# Reading the interface between a minibinder and a terminase small subunit

The surface covered by this binder was mostly helical, with exposed aromatic and aliphatic side chains bordered by charged residues. It belonged to the terminase small subunit from Bacillota, represented by a sequence that may be a single domain. The binder had 71 residues and three helices.

Target sequence: MANNEIRNQQKDFVKHYLALRKKNATQAAINAGYSEKTASSQASQLLKNPKVLEYLKSEEEALTQALWDEFTFDALEARKVLYEVMSDPMSKDSDRLAAAKDLLDRAGFKSADKVEYSGKDGEPVTFKIEL

Starting binder: SSERARLLIYFALVLAKVYEMQQSGAADFKEGPKKLLKMFKKAYKKSKDFPKFREIFKERIDRLEIIIDLM

In silico complex, binder last:
């Protein structure tokens, strides 16, 4: 009989392990209800179990994506702040210029103040903060 | 005042950098998120007199540390 099932306690271990940022497997096992006396051994065995590892990888990817999605939303809200600073004649000229440069950089226009380098798999990324 | 406005601009510039990383795929490399983490930690240090900003920056730092740990 193939072990095609991952148990609820094993799923709880994975949940707690990710909540601890993969830094304390023994504590994750304790949090999931494994005995404190055997938690270290149980955690080690859980991290050797292919089905547990498959579940861990899936949950880790979902968590990472959700965390990045929150940053994307934050970045869109940050654009509104930059537009407000750029457009406000009561803002200092240096602040308005910094906001304008960032908005131009994100639209793909280069700034004379930027320091650039090329990445094989990434776009050129240049960032300078002027205050 | 001027200090509050500068913190707000710095925060916006850091988050705009996140957007660029997402568009370029650089978010999949540890070096990109580590750069962002340094920027948010700098903002956190500069925001001592602005508790609202400190809370926001701390939350973003925690989130980046989780992402880096999971990568």
């Amino acid at each position: 009989m193939a072990n095609n099932e991952i148990r609820n306690q094993q799923k709880d271990f994975v949940k707690h392990y990710l909540a601890l940022r993969k830094k304390n497997a023994t504590q994750a096992a304790i949090n999931a209800g494994y005995s404190e006396k055997t938690a270290s051994s149980q955690a080690s065995q859980l991290l050797k179990n292919p089905k547990v590892l498959e579940y861990l990888k899936s949950e880790e990817e979902a968590l990472t994506q959700a965390l990045w999605d929150e940053f994307t939303f934050d970045a869109l809200e940050a654009r509104k702040v930059l537009y407000e600073v750029m457009s406000d004649p009561m803002s200092k000229d240096s602040d308005r210029l910094a906001a304008a440069k960032d908005l131009l950089d994100r639209a793909g226009f280069k700034s004379a103040d930027k320091v650039e380098y090329s990445g094989k798999d990434g776009e050129p990324v240049t960032f300078k903060i002027e205050l | 005042s001027s200090e509050r406005a500068r913190l707000l601009i710095y925060f916006a510039l850091v988050l705009a950098k996140v957007y660029e990383m997402q568009q370029s795929g650089a978010a999949d490399f540890k070096e990109g998120p580590k750069k962002l983490l340094k920027m948010f930690k700098k903002a956190y240090k500069k925001s001592k007199d602005f508790p609202k900003f400190r809370e926001i920056f701390k939350e973003r730092i925690d989130r980046l540390e989780i992402i880096i740990d999971l990568m």

None of these proteins was made or assayed; all structures and binding effects were computed. Each mutant was built from the best design so far, called the current lead, and compared with it.

## I66→E

The replacement I66→E loosened the binder's predicted hold on the target. In helix 3, the isoleucine had rested against target R21 and L67. Glutamate might seem a natural partner for arginine, but the mutant could not be placed reliably on the target, perhaps because nonpolar contact had been lost. The starting design remained the current lead.

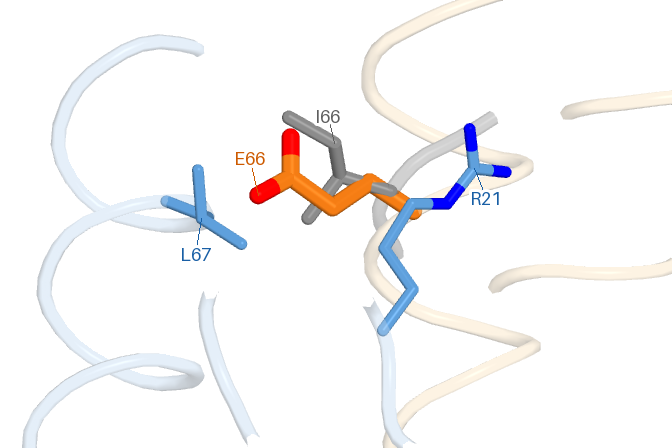
Binder I66→E beside target R21 and L67, with the old side chain in gray, the new one in orange and target residues in blue. These views use one predicted model apiece and draw its polar contacts as dashes; the discussion ignores those that don't recur across predictions.

## A12→G and L13→R

The mutant carrying A12→G and L13→R, both in helix 1, was predicted to associate more readily than the current lead. Alanine's contact with target L82 gave way to a hydrogen bond from the glycine backbone to target R106. Leucine had touched target F127, whereas arginine only grazed target D102 and R106. The binder also shifted, bringing its I9 against target L82. Arginine may have suited the acidic D102, but this pair could not separate the two contributions. Both replacements were kept.

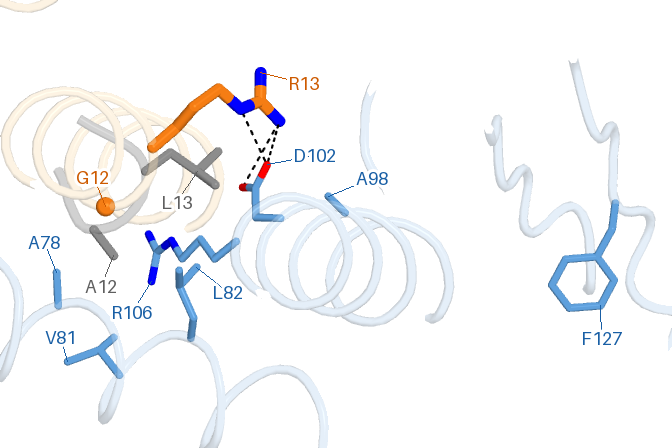
Binder A12→G and L13→R with target A78, V81, L82, A98, D102, R106 and F127.

## I67→L

With I67→L, the binder was expected to bind less strongly. This helix 3 isoleucine had lain against target L67 and W68, and with leucine no dependable complex emerged. Since the two side chains are equal in size and similarly nonpolar, the position of the branch probably mattered. Isoleucine stayed.

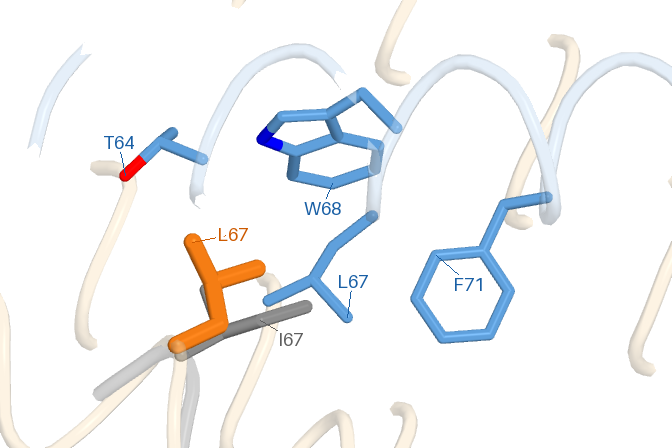
Binder I67→L among target T64, L67, W68 and F71.

## D69→Q

The change D69→Q tightened the modelled hold. Near the end of helix 3, aspartate had formed salt bridges with target R21 and K23; glutamine instead lay along R21 and hydrogen-bonded to it. Helix 1 contacts changed too: binder L8 and I9 gained target V85, I9 left target A98, binder L15 traded target F71 for E77, and binder G12 lost its hydrogen bond. The benefit may therefore have come from the overall fit. This mutant became the current lead.

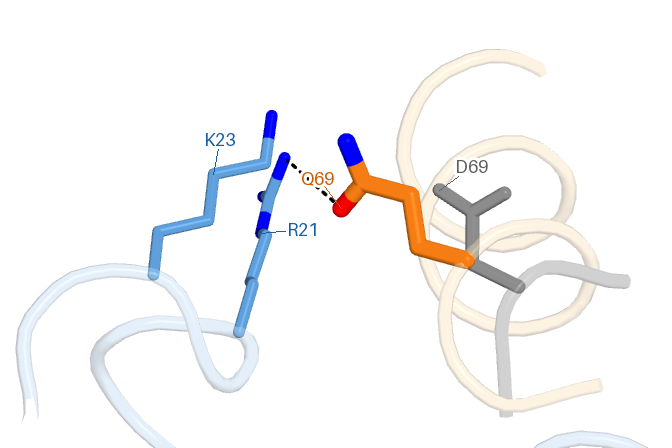
Binder D69→Q beside target R21 and K23.

## I66→E on the Q69 background

In this setting, the I66→E mutant was predicted to associate far less readily than the current lead. Isoleucine had still been touching target R21 and L67, and glutamate again left the binding arrangement uncertain. Removing the binder's nearby negative charge at position 69 had evidently not made an acid acceptable here, and the replacement was dropped.

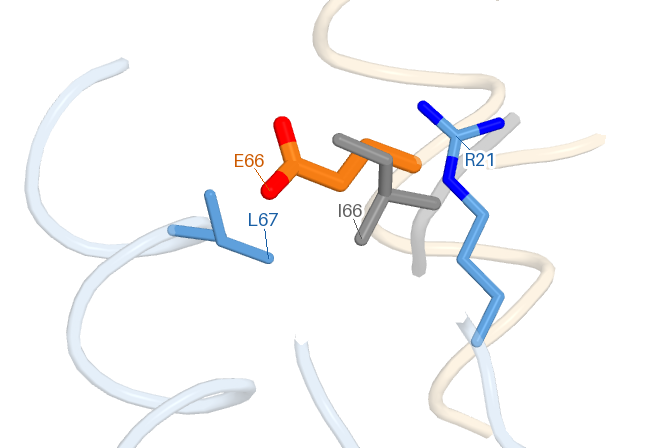
Binder I66→E, laid onto the earlier design's pose, with target R21 and L67.

## A5→K

Given A5→K, the binder was expected to bind far less strongly. The helix 1 alanine had sat against target D95. Although lysine offered the opposite charge, the mutant had no trustworthy bound position, possibly because a long side chain did not fit where a methyl group had. Alanine was retained.

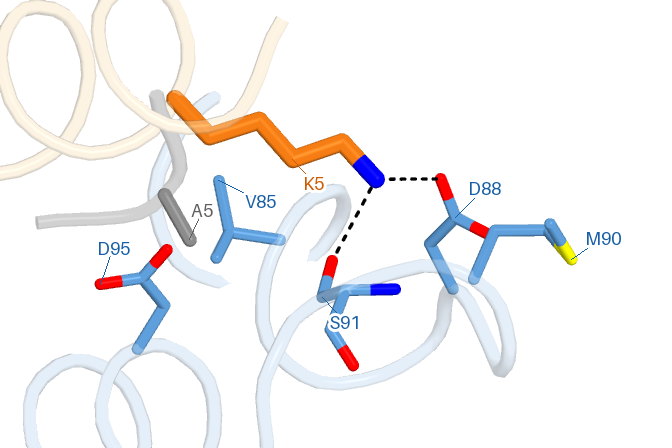
Binder A5→K with target V85, D88, M90, S91 and D95.

## Q23→E and I66→E

Together, Q23→E and I66→E made the computed hold much looser. Binder Q23, in helix 1, had no lasting target contact, while I66 had met target R21 and L67. Neither glutamate could be located with confidence. The earlier mutants suggested that I66→E was enough to explain the loss, leaving the effect of Q23→E unknown. Neither was kept.

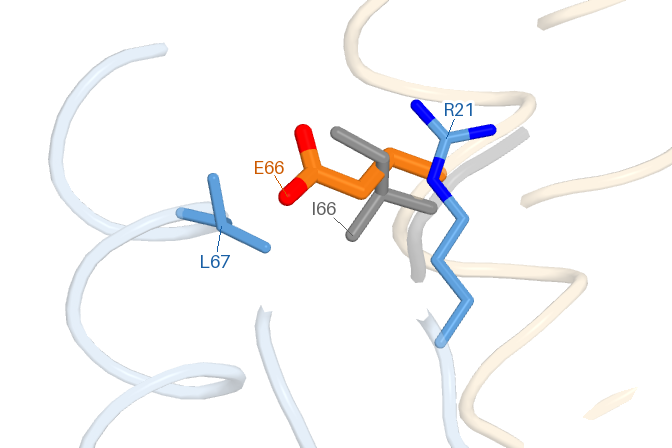
Binder I66→E, overlaid on the earlier design's pose, near target R21 and L67.

## R13→H and E20→L

The R13→H and E20→L mutant was predicted to associate far less readily. In the current lead, these helix 1 residues formed complementary salt bridges, R13 with target D102 and E20 with target R106. The shorter, mostly neutral histidine scarcely reached D102, and leucine found no consistent partner. Binder A27 also lost target W68. Breaking the charge pairs was the likely cost, though their shares were unresolved. The current lead stood.

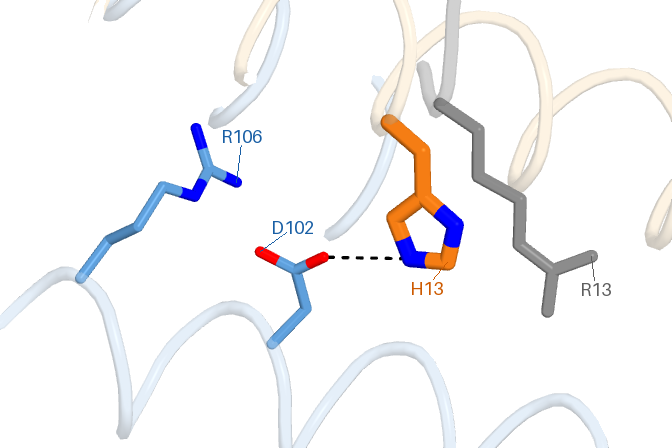
Binder R13→H beside target D102 and R106.

## I66→D

With I66→D, modelled binding was much weaker. Where isoleucine had contacted target R21 and L67, aspartate yielded no reliable arrangement. Both acids had now fared poorly, suggesting that this site valued a nonpolar side chain above a charge partner for R21. The mutant was set aside.

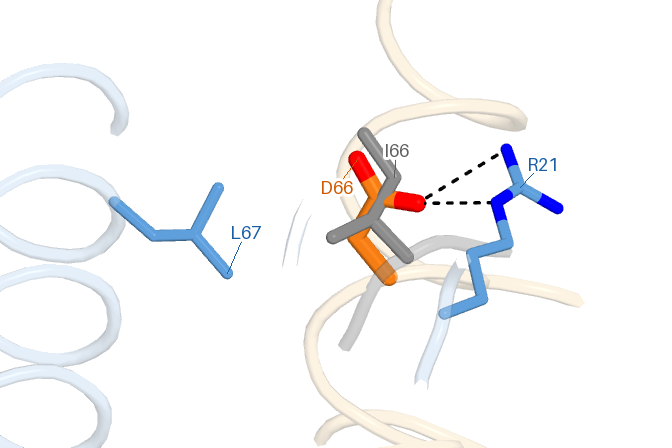
Binder I66→D with target R21 and L67.

## G12→A

The change G12→A tightened the predicted hold. Glycine had only brushed target A78 and V81, whereas alanine nestled against both and against L82. Its methyl group plausibly filled a small hollow, and alanine also favors helices. Elsewhere, binder S2 gained a hydrogen bond to target D95, while binder R13 and A27 lost packing against target D102 and W68, respectively. Alanine was carried forward, and its success hinted that the earlier paired gain had owed more to L13→R.

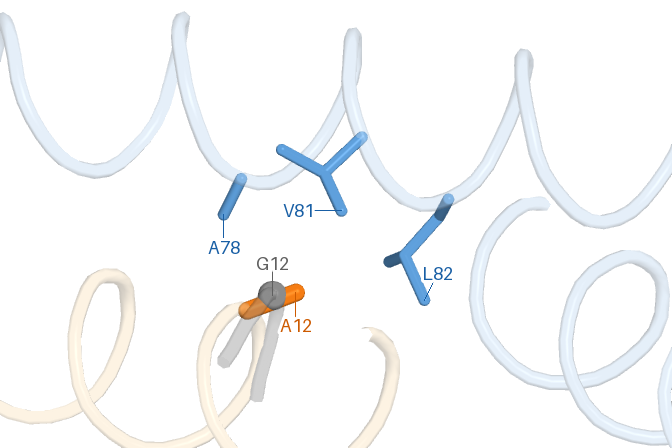
Binder G12→A facing target A78, V81 and L82.

## S2→R

The S2→R mutant was predicted to associate about as readily as the current lead. At the start of helix 1, serine's hydrogen bond to target D95 was exchanged for arginine's contact with target K92, which put two positive charges close together. The added packing may have offset those costs. Serine stayed.

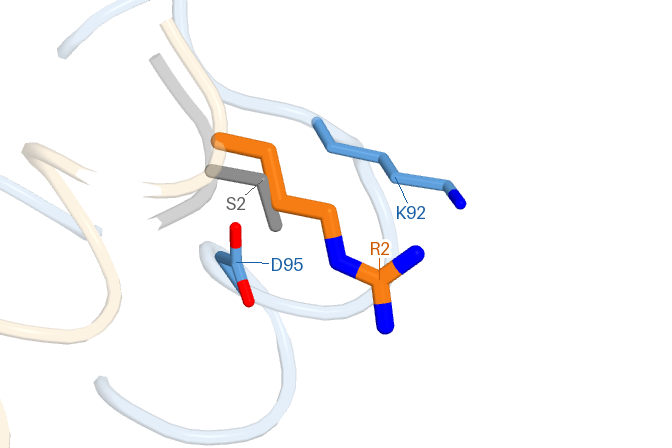
Binder S2→R near target K92 and D95.

## A16→L

Given A16→L, the binder was expected to bind more strongly. From helix 1, alanine had hardly reached target A75, A78 and R106, but leucine pressed against all of them. The small target alanines probably left room for its nonpolar bulk. Binder S2 also gained contact with target K92, binder R60 with target E70, and binder R63 hydrogen-bonded to the backbone of target A66. This became the current lead.

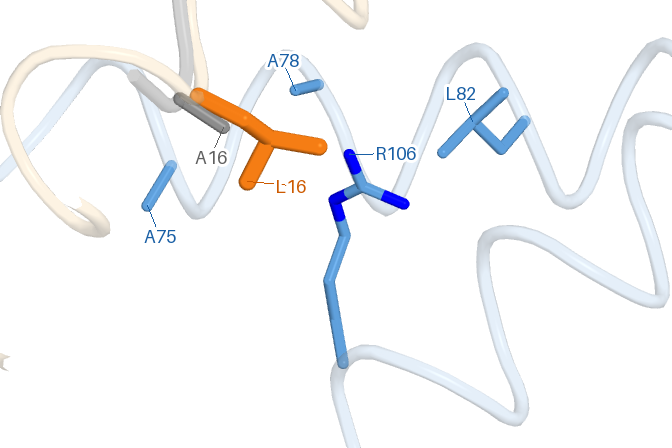
Binder A16→L among target A75, A78, L82 and R106.

## I66→E on the L16 background

Here I66→E loosened the computed hold. This time the contacts could be read: glutamate only skimmed target R21 and lacked isoleucine's contact with target L67. Binder R63 lost hydrogen bonds to the backbone of target A66 and L67, and binder L15 left target E77. No salt bridge appeared at position 66 to compensate, supporting the inference that nonpolar packing mattered there. Isoleucine was retained.

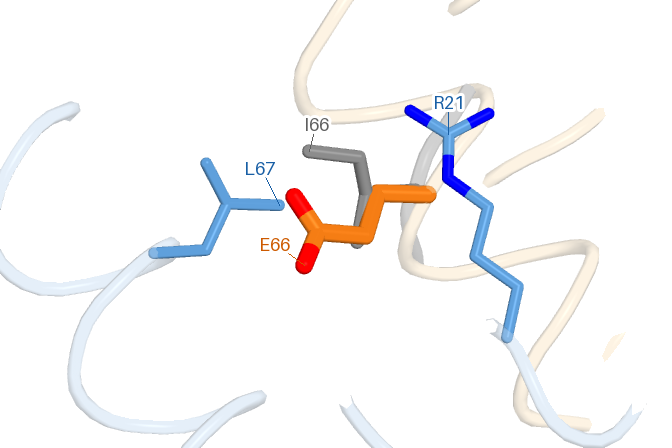
Binder I66→E next to target R21 and L67.

## V18→L and I66→A

The mutant with V18→L and I66→A was predicted to associate far less readily. In helix 1, leucine touched target W68 and F71, as valine had. Alanine at position 66 kept target R21 but lost L67. Among other shifts, binder F40 left target F71, and binder E59 approached the like-charged target E70. Shrinking I66 was a plausible cause, although a cost from the larger residue at position 18 could not be excluded. Both replacements were dropped.

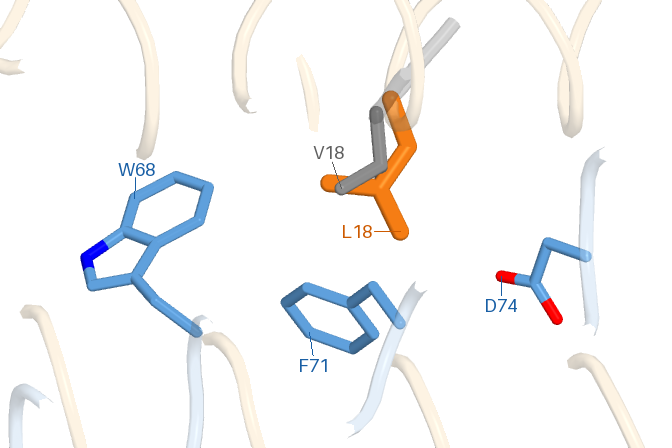
Binder V18→L with target W68, F71 and D74.

## S2→T and I67→V

With S2→T and I67→V, the binder was expected to bind less strongly. Threonine preserved serine's contact with target K92, but valine met target T64 in place of L67 and W68. Target W68 also lost binder V18 and P33, while gaining Q22. These changes, along with the I67→L result, pointed toward position 67 without isolating it. The current lead was unchanged.

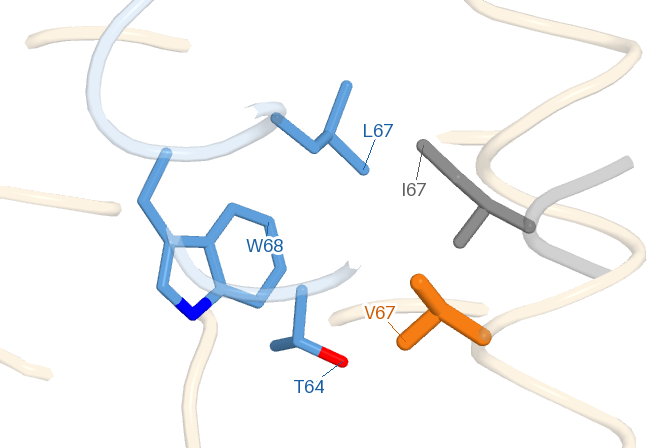
Binder I67→V beside target T64, L67 and W68.

## V18→A and P33→K

The combination of V18→A and P33→K tightened the predicted hold. Alanine kept valine's contact with target F71 but released W68. In helix 2, lysine lay against W68, as proline had. Binder L15, Y19 and Q22 gained target A78, T72 and W68, respectively, but those contacts had also appeared in the preceding mutant and could not alone explain the gain. Lysine can interact favorably with aromatic rings, and alanine may have eased crowding; neither was examined alone. Both were kept.

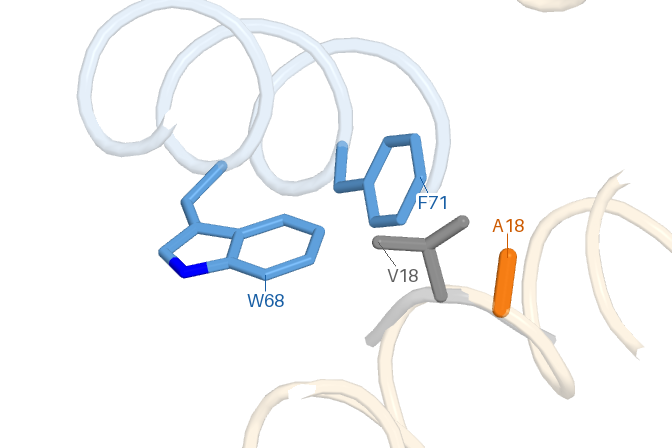
Binder V18→A facing target W68 and F71.

## The design with L13→R, A16→L, V18→A, P33→K and D69→Q

That mutant was the best overall. It had a confidently modelled interface and was predicted to bind far better than the starting design.

Final binder: SSERARLLIYFARVLLKAYEMQQSGAADFKEGKKKLLKMFKKAYKKSKDFPKFREIFKERIDRLEIIIQLM

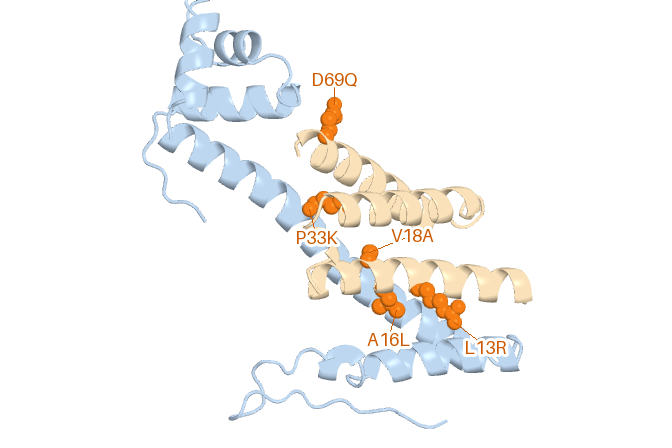
The whole final complex, with the target in pale blue, the binder in pale orange and side chains that differ from the start as orange spheres.

## What the target wanted

The predictions favored a nonpolar face on binder helix 1, with L8, I9, A12, L15 and L16 covering target A75, A78, V81, L82 and V85. Size needed matching at each position: alanine over glycine at 12, leucine over alanine at 16, and alanine over lysine at 5. Around target W68 and F71, the favored design placed A18 and K33, supported only as a pair, alongside Q22, A27, L36 and F40.

At the charged border, the predictions favored keeping binder R13 and E20 opposite target D102 and R106. Binder K52 also paired with target E77, and binder R60 with target E70 and D74, though neither was varied. Neutral glutamine was preferred to aspartate at binder position 69, and position 2 tolerated serine or arginine.

In helix 3, the predictions favored isoleucine at binder positions 66 and 67. The replacements to avoid were acids at 66, despite the neighboring target arginine, leucine at 67, and probably smaller side chains at either position.